A protein surface built from helices rich in leucine, methionine and phenylalanine poses a problem of fit. Such side chains offer little hydrogen bonding, so a binder has to match their shape while accommodating the polar groups nearby. The surface here belonged to an XRE family transcriptional regulator from Comamonadaceae, and the binder was a nanobody.

Target sequence: MSTASLIEEAAKKAGSLRKLGLMLEIPAGNLTQMKQGKRHCNARTRARLAEIAGQDPTRAILEAFSEDLDDQDEIQKGAKQMLQAMLDAFPNRS

Starting nanobody: QVQLQESGGGLVQPGGSLRLSCIASGRVSSIDVFGWFRQVPGKERTFVSGILTITGSTYYVNSVKGRFTISRDRAKNTVYLQMNSLKPEDTAVYYCAALDVSAGAFYWGQGTQVTVSS

Predicted structure:
């Protein structure tokens, strides 16, 4: 699930983007920038969003880690393969 | 930088058990994932098991599920692989691995030999 979709679902569950920001102790403007791809949403925040949205926070962490690695770097490509093996061992929920 | 040192390998009969240890030193707090890989001569290293440091969630390749257990002792900066019901097919060099996502760094230990034969 994309960062934008995850924030939208979490905001729906919280009642608004502003209420979501209060729950996370993150300014609503920062959440807007994350939705727009203008601000990085780290794995810990992504897990908290997933919990609020009723989704698996551990899967969200692994997906965030994989997205943060560079496909064109040989060392990081190997790390993405490890993360994919961990995701493949995971029950599919999305 | 993170340094990894494996130990605990050896020769064991089929059905036996071994416990591998991996001591991590350096900037260990930045590590997001620890894992174990294994390598048979002439083949690439393959994933065996991993542990996510934030949640403690553990992961296993199907061929080792129910027989191997990964665990972590934060106080000792040590990751373990408990290997039970060992089979000749588990014979390999076992490597500890650590991933620091923000640094884009993937660290390896030197490897420890596990040999399962009658």
């Amino acid at each position: 699930m994309s960062t934008a979709s995850l924030i939208e679902e979490a905001a729906k569950k919280a009642g608004s983007l502003r209420k979501l920001g209060l729950m996370l102790e993150i300014p609503a403007g920062n959440l807007t920038q994350m939705k727009q791809g203008k601000r990085h949403c780290n794995a810990r925040t992504r897990a908290r969003l997933a919990e609020i949205a009723g989704q698996d926070p551990t899967r969200a962490i692994l997906e965030a880690f994989s997205e943060d690695l560079d496909d064109q770097d040989e060392i990081q490509k190997g790390a993405k393969q490890m993360l994919q093996a961990m995701l493949d061992a995971f029950p599919n929920r999305s | 930088q993170v340094q990894l040192q494996e130990s605990g390998g050896g020769l064991v009969q089929p059905g036996g058990s071994l416990r591998l240890s991996c001591i991590a030193s350096g900037r260990v707090s930045s590590i997001d994932v620890f894992g174990w890989f294994r390598q048979v001569p002439g083949k690439e290293r393959t994933f065996v098991s991993g542990i996510l440091t934030i949640t403690g969630s553990t992961y296993y390749v199907n061929s080792v599920k129910g027989r191997f257990t990964i665990s972590r002792d934060r106080a000792k900066n040590t990751v373990y692989l408990q290997m039970n019901s060992l089979k000749p097919e588990d014979t390999a060099v076992y490597y500890c691995a650590a991933l620091d996502v923000s640094a884009g760094a993937f660290y390896w230990g030197q490897g420890t030999q596990v040999t399962v034969s009658s």

All structures were modelled, and every gain or loss in binding was computed rather than measured. Residues are numbered sequentially along each chain, without an antibody numbering scheme. Each mutant was compared with the parent sequence, meaning the best design up to that point.

## Mutant 1: position 33

With isoleucine in place of Val33, predicted affinity was similar to that of the parent sequence. Either side chain at this CDR1 position lay against the target's Phe65, Met82 and Met86, suggesting room for an extra carbon but little reward for it. The binder's Leu99 also reached target Leu69, but the edit was not kept.

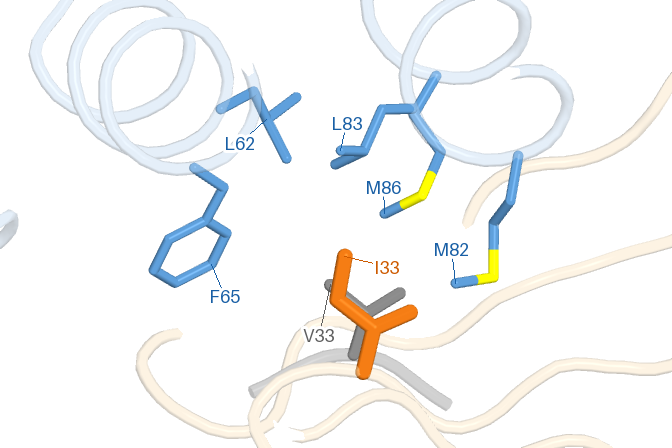
Isoleucine (orange) in place of Val33 (gray), with target residues in blue, including Phe65, Met82 and Met86. Only one of the repeated predictions is pictured each time, with dashes for its possible hydrogen bonds; the description keeps to bonds found in a majority of the models.

## Mutant 2: positions 33 and 59

The binder bearing tryptophan in place of Val33 and aspartate in place of Tyr59 was predicted to fall far short of the parent sequence. It could not be placed reliably on the target. Tyr59, in CDR2, had covered the target's Leu62, Met86 and Phe90. Putting a charge there, or a bulky indole in valine's space, could each have been responsible.

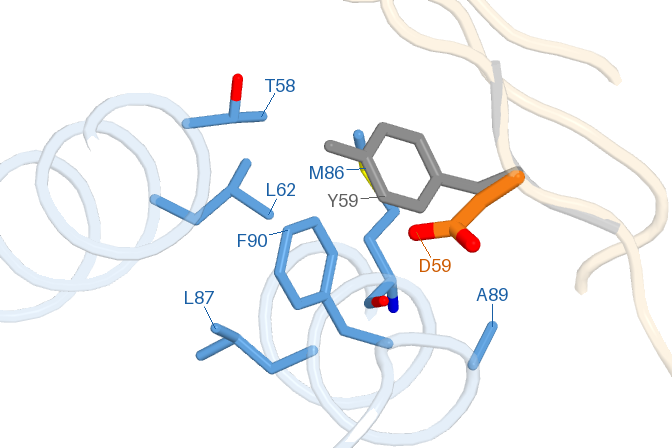
Aspartate in place of Tyr59, overlaid on the parent's pose near target Leu62, Met86 and Phe90.

## Mutant 3: positions 32 and 55

Introduced together, threonine in place of Asp32 and isoleucine in place of Thr55 severely compromised predicted affinity. Asp32 in CDR1 had rested against target Phe65, while Thr55 in CDR2 only grazed target Thr58 and Ile61. No trustworthy arrangement of the complex emerged, so the contacts could not explain the loss.

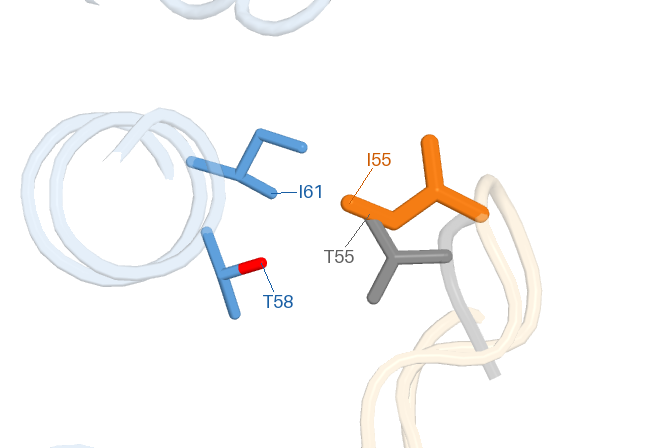
Isoleucine in place of Thr55, beside target Thr58 and Ile61.

## Mutant 4: positions 54 and 99

Computed affinity was lower with aspartate in place of Ile54 and isoleucine in place of Leu99. Position 54 in CDR2 traded a nonpolar contact with target Ile61 for a salt bridge to target Arg44. In CDR3, leucine had touched the target's Ala79, Met82 and Leu83, whereas isoleucine reached only Leu83. The new charge pair apparently did not make up for the lost packing.

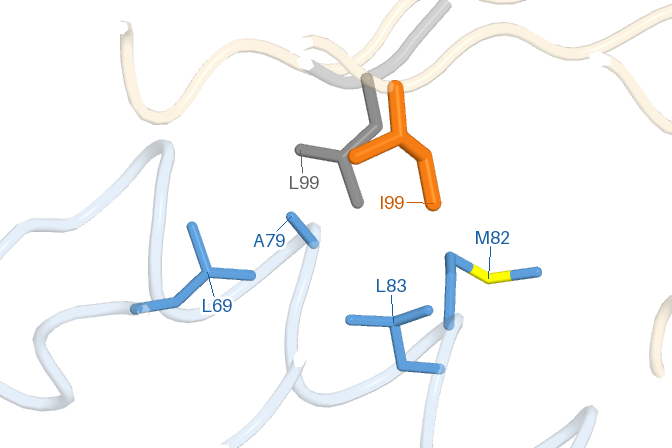
Isoleucine in place of Leu99, near target Ala79, Met82 and Leu83.

## Mutant 5: positions 52 and 59

A nanobody with tryptophan in place of Leu52 and leucine in place of Tyr59 greatly underperformed the parent sequence in the predictions, and its position on the target was uncertain. Leu52 in CDR2 had nestled among the target's Ile61, Leu62 and Phe65. Both replacements were hydrophobic, which suggested that greasiness could not substitute for shape.

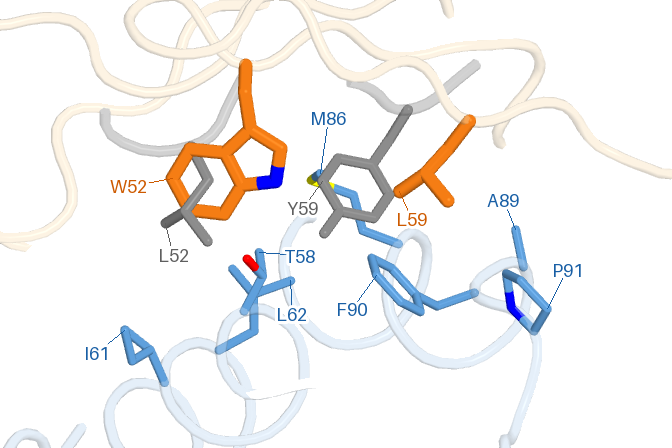
Tryptophan in place of Leu52 and leucine in place of Tyr59, with target Ile61, Leu62, Met86 and Phe90.

## Mutant 6: positions 52 and 106

Isoleucine in place of Leu52, together with serine in place of Phe106, improved predicted affinity. Ile52 kept the target's Ile61 and Leu62 but exchanged Phe65 for Thr58. In CDR3, Ser106 still met target Ala79 and Met82, though no longer Gly78.

Elsewhere, the binder's Phe37 gained target Ala85 and Met86, and its Ala97 reached Met82, while its Ile54 left Ile61. Removing a large ring may have let the nanobody settle differently, but neither edit was tested alone. Both entered the parent sequence.

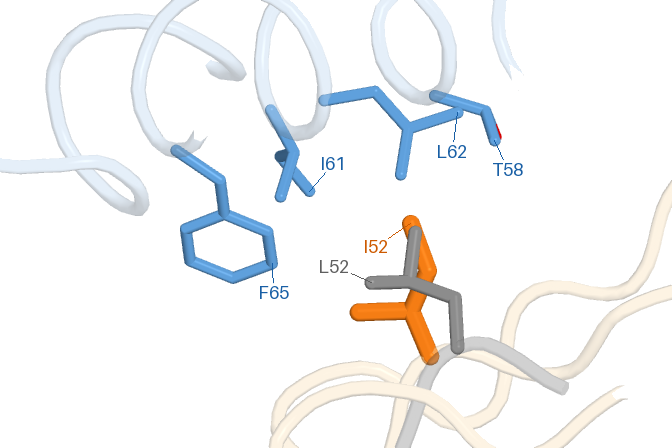
Isoleucine in place of Leu52, among target Thr58, Ile61, Leu62 and Phe65.

## Mutant 7: positions 59 and 104

With threonine in place of Tyr59 and tryptophan in place of Gly104, modelled affinity was far lower than the new parent's. Tyrosine had spanned the target's Thr58, Leu62, Met86 and Phe90, and threonine retained only Phe90. Trp104 in CDR3 leaned on target Leu69, which glycine had merely brushed. The binder's Phe37 and Ser106 also lost target Met86 and Met82, respectively, and a new hydrogen bond from its Ser57 to target Thr58 evidently did not compensate.

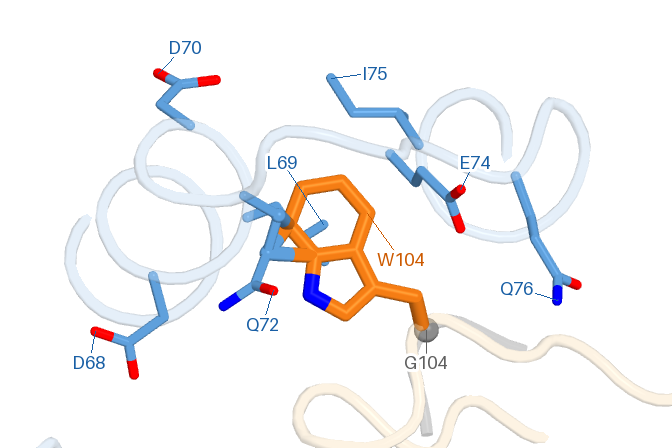
Tryptophan in place of Gly104, near target Leu69, Ile75 and Gln76.

## Mutant 8: position 59

The binder bearing arginine in place of Tyr59 was predicted to underperform the parent sequence. Arginine formed a salt bridge with target Asp56 and kept Thr58 and Phe90, but gave up Leu62 and Met86. The binder's Phe37 and Leu99 lost touch with target Met86 and Met82, respectively. In this pose, the salt bridge seemed worth less than the hydrophobic coverage it displaced.

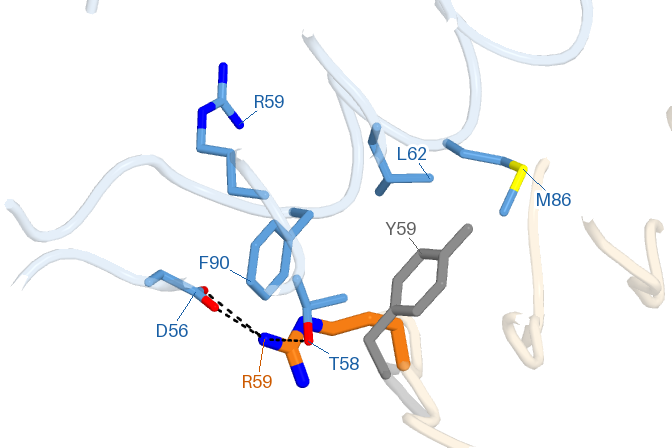
Arginine in place of Tyr59, with target Asp56, Thr58, Met86 and Phe90.

## Mutant 9: positions 59 and 101

Introducing glycine in place of Tyr59 and leucine in place of Val101 sharply reduced expected affinity and left no dependable model of the complex. Val101 in CDR3 had sat against target Phe65 and Leu69. One edit removed a broad contact surface and the other lengthened a side chain, so either might have upset the fit.

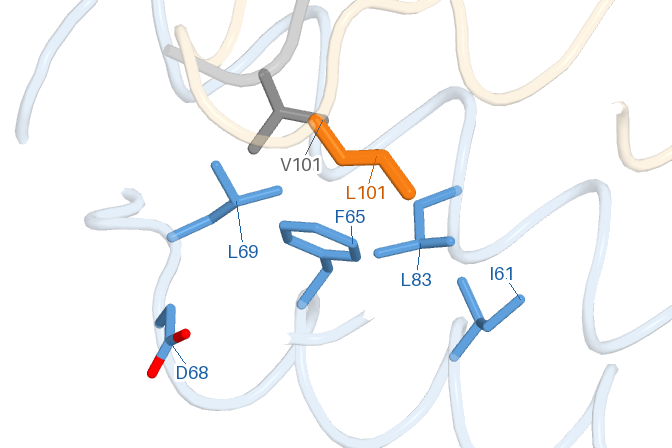
Leucine in place of Val101, near target Phe65, Asp68 and Leu69.

## Mutant 10: position 59

Predicted affinity was lower than the parent's with alanine in place of Tyr59. The methyl group still touched target Phe90 but fell short of Thr58, Leu62 and Met86. No other contacts changed, making this fairly direct evidence that tyrosine's reach mattered.

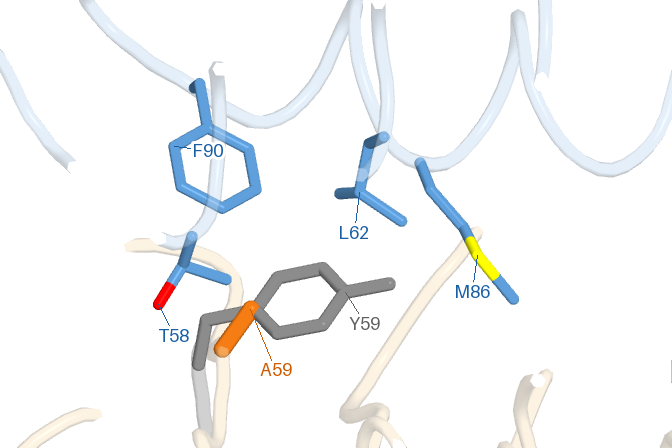
Alanine in place of Tyr59, facing target Thr58, Leu62, Met86 and Phe90.

## Mutant 11: positions 57 and 99

The nanobody carrying tyrosine in place of Ser57 and tyrosine in place of Leu99 fared far worse than the parent sequence in the calculations, with no convincing placement on the target. Ser57 in CDR2 had just skimmed target Thr58, while Leu99 fitted between target Ala79, Met82 and Leu83. Crowding by either ring was a plausible cause.

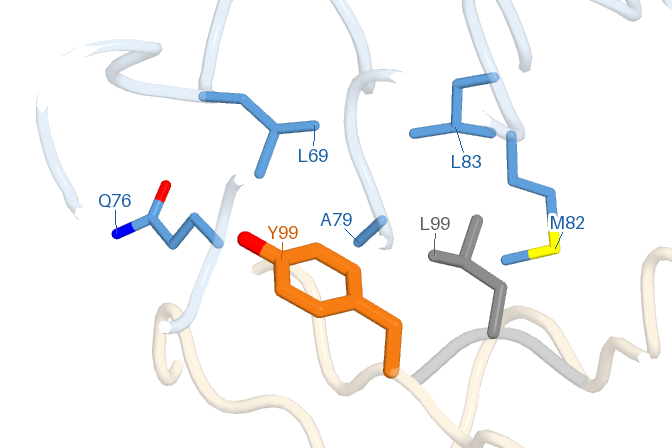
Tyrosine in place of Leu99, beside target Ala79, Met82 and Leu83.

## Mutant 12: positions 59 and 106

Introduced into the binder, arginine in place of Tyr59 and isoleucine in place of Ser106 improved computed affinity, and the pose shifted. Ile106 covered the target's Gly78, Ala79 and Met82 and made a backbone hydrogen bond to Gln76. Arginine again paired with target Asp56, now lying along Met86, Ala89 and Pro91 as well as Thr58 and Phe90. The binder's Ser57 gained a hydrogen bond to target Thr58, and contacts around the target's methionines were redistributed.

Arginine alone had been unfavorable in the same parent, so Ile106 made the difference between those mutants, perhaps by supporting a pose that used arginine's whole length. Both edits were carried forward.

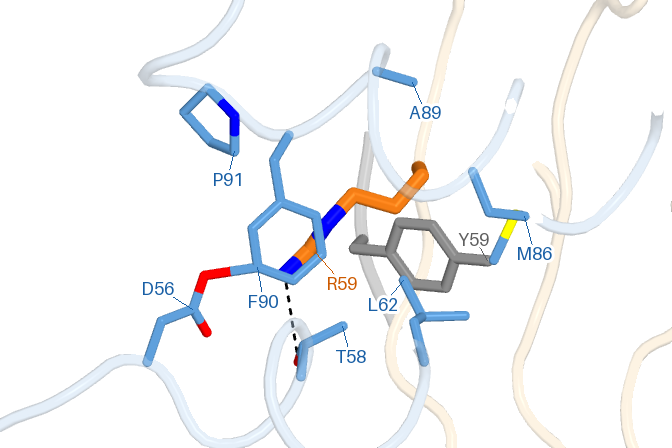
Arginine in place of Tyr59, with target Asp56, Met86, Ala89, Phe90 and Pro91.

## Mutant 13: position 59

With serine in place of the binder's Arg59, predicted affinity was lower than that of the updated parent. The salt bridge to target Asp56 vanished, only Phe90 stayed in contact, and the binder's Ile52 lost target Met86. Like alanine earlier, serine appeared too short for this patch.

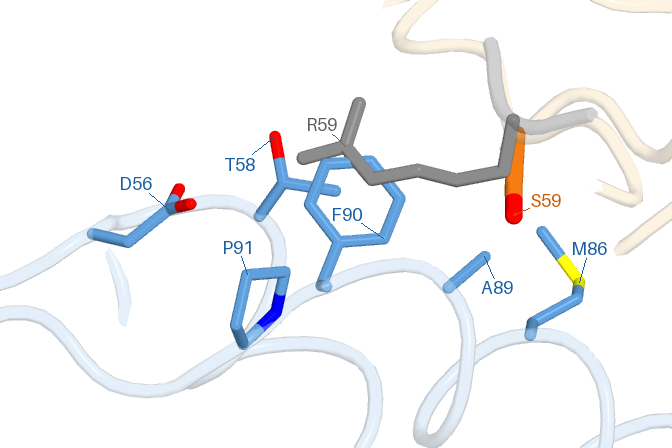
Serine in place of the binder's Arg59, near target Asp56, Met86 and Phe90.

## Mutant 14: positions 57 and 99

The binder bearing glutamine in place of Ser57 and alanine in place of Leu99 was predicted to trail the parent sequence by a wide margin. Glutamine touched target Thr58 but lost the hydrogen bond. Alanine let go of target Leu83 and hardly reached Ala79. The binder's Arg59 gained a hydrogen bond to the backbone of target Met86, but also approached the target's own Arg59, so charge repulsion may have added to the cost.

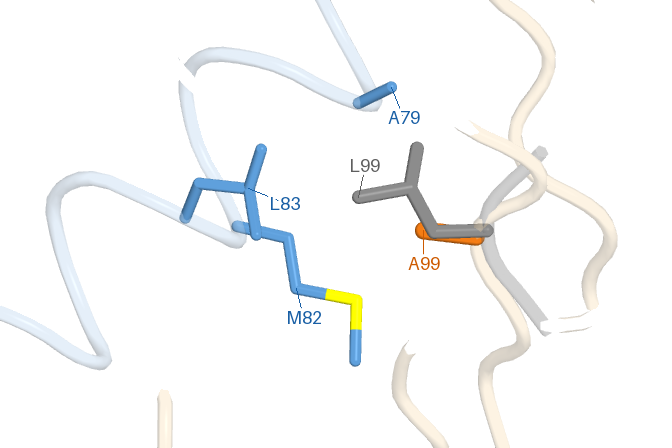
Alanine in place of Leu99, opposite target Ala79, Met82 and Leu83.

## Mutant 15: position 101

On its own, leucine in place of Val101 greatly weakened predicted binding. Leucine kept the target's Phe65 and Leu69 but lost Asp68, and the backbone hydrogen bonds from the binder's Gly104 and Ile106 to target Gln76 disappeared. The longer side chain probably nudged CDR3 out of position, a large consequence for a conservative edit.

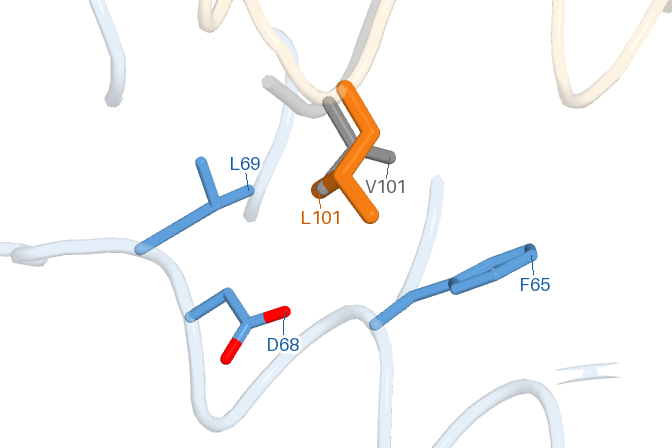
Leucine in place of Val101, with target Phe65, Asp68 and Leu69.

## Mutant 16: position 55

Modelled affinity was higher than the parent's with aspartate in place of Thr55, and the edit was kept. Both residues touched target Ile61, and no new salt bridge appeared. The binder's Ile54 gained target Phe65, and its framework Lys65 reached target Phe90. The benefit may have been indirect, since aspartate's own contacts did not explain it.

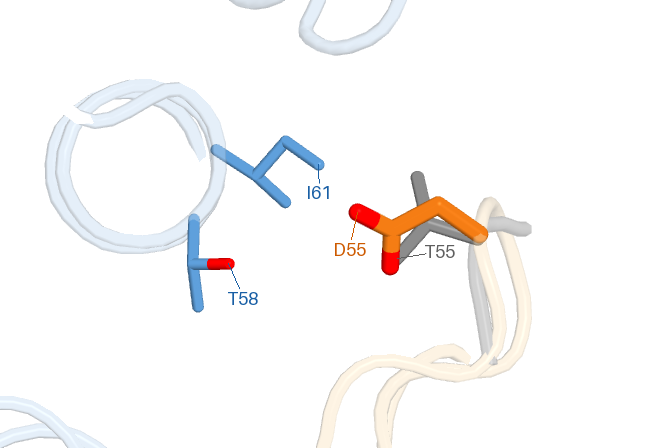
Aspartate in place of Thr55, beside target Thr58 and Ile61.

## What this target wants from a binder

The best design overall was mutant 16: QVQLQESGGGLVQPGGSLRLSCIASGRVSSIDVFGWFRQVPGKERTFVSGIITIDGSTRYVNSVKGRFTISRDRAKNTVYLQMNSLKPEDTAVYYCAALDVSAGAIYWGQGTQVTVSS

It carried isoleucine in place of Leu52, aspartate in place of Thr55, arginine in place of Tyr59 and isoleucine in place of Phe106. It was predicted to bind far better than the starting nanobody, with a confidently modelled interface.

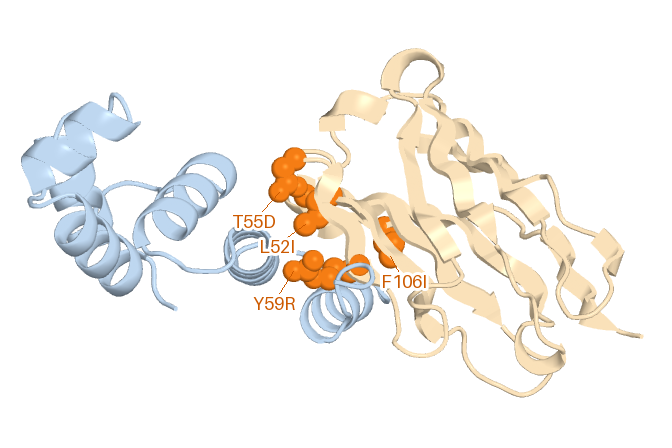
The final complex, with the target in pale blue, the binder in pale orange and side chains that differ from the start as orange spheres.

The predictions favored medium-sized aliphatic side chains against the target's helices. The binder's Val33, Ile52 and Ile54 covered the patch around target Ile61, Phe65 and Met86, with framework Phe37 and Phe47 meeting the methionines. In CDR3, the preferred set was leucine at 99, valine at 101, glycine at 104 and isoleucine at 106, with the loop's backbone hydrogen bonded to target Gln76.

Toward the polar edge, they favored serine at binder position 57 for its bond to target Thr58, aspartate at 55, and a long side chain at 59 that could stretch from target Thr58 to Met86 and Phe90. Tyrosine served there, while arginine, with its salt bridge to target Asp56, paid off only alongside Ile106.

The predictions argued against small residues at binder position 59 and leucine at 101. Replacing Leu99 or putting tryptophan at 33, 52 or 104 also looked unfavorable, though those edits were only tested in pairs. Salt bridges gained at the expense of hydrophobic packing did not improve predicted binding.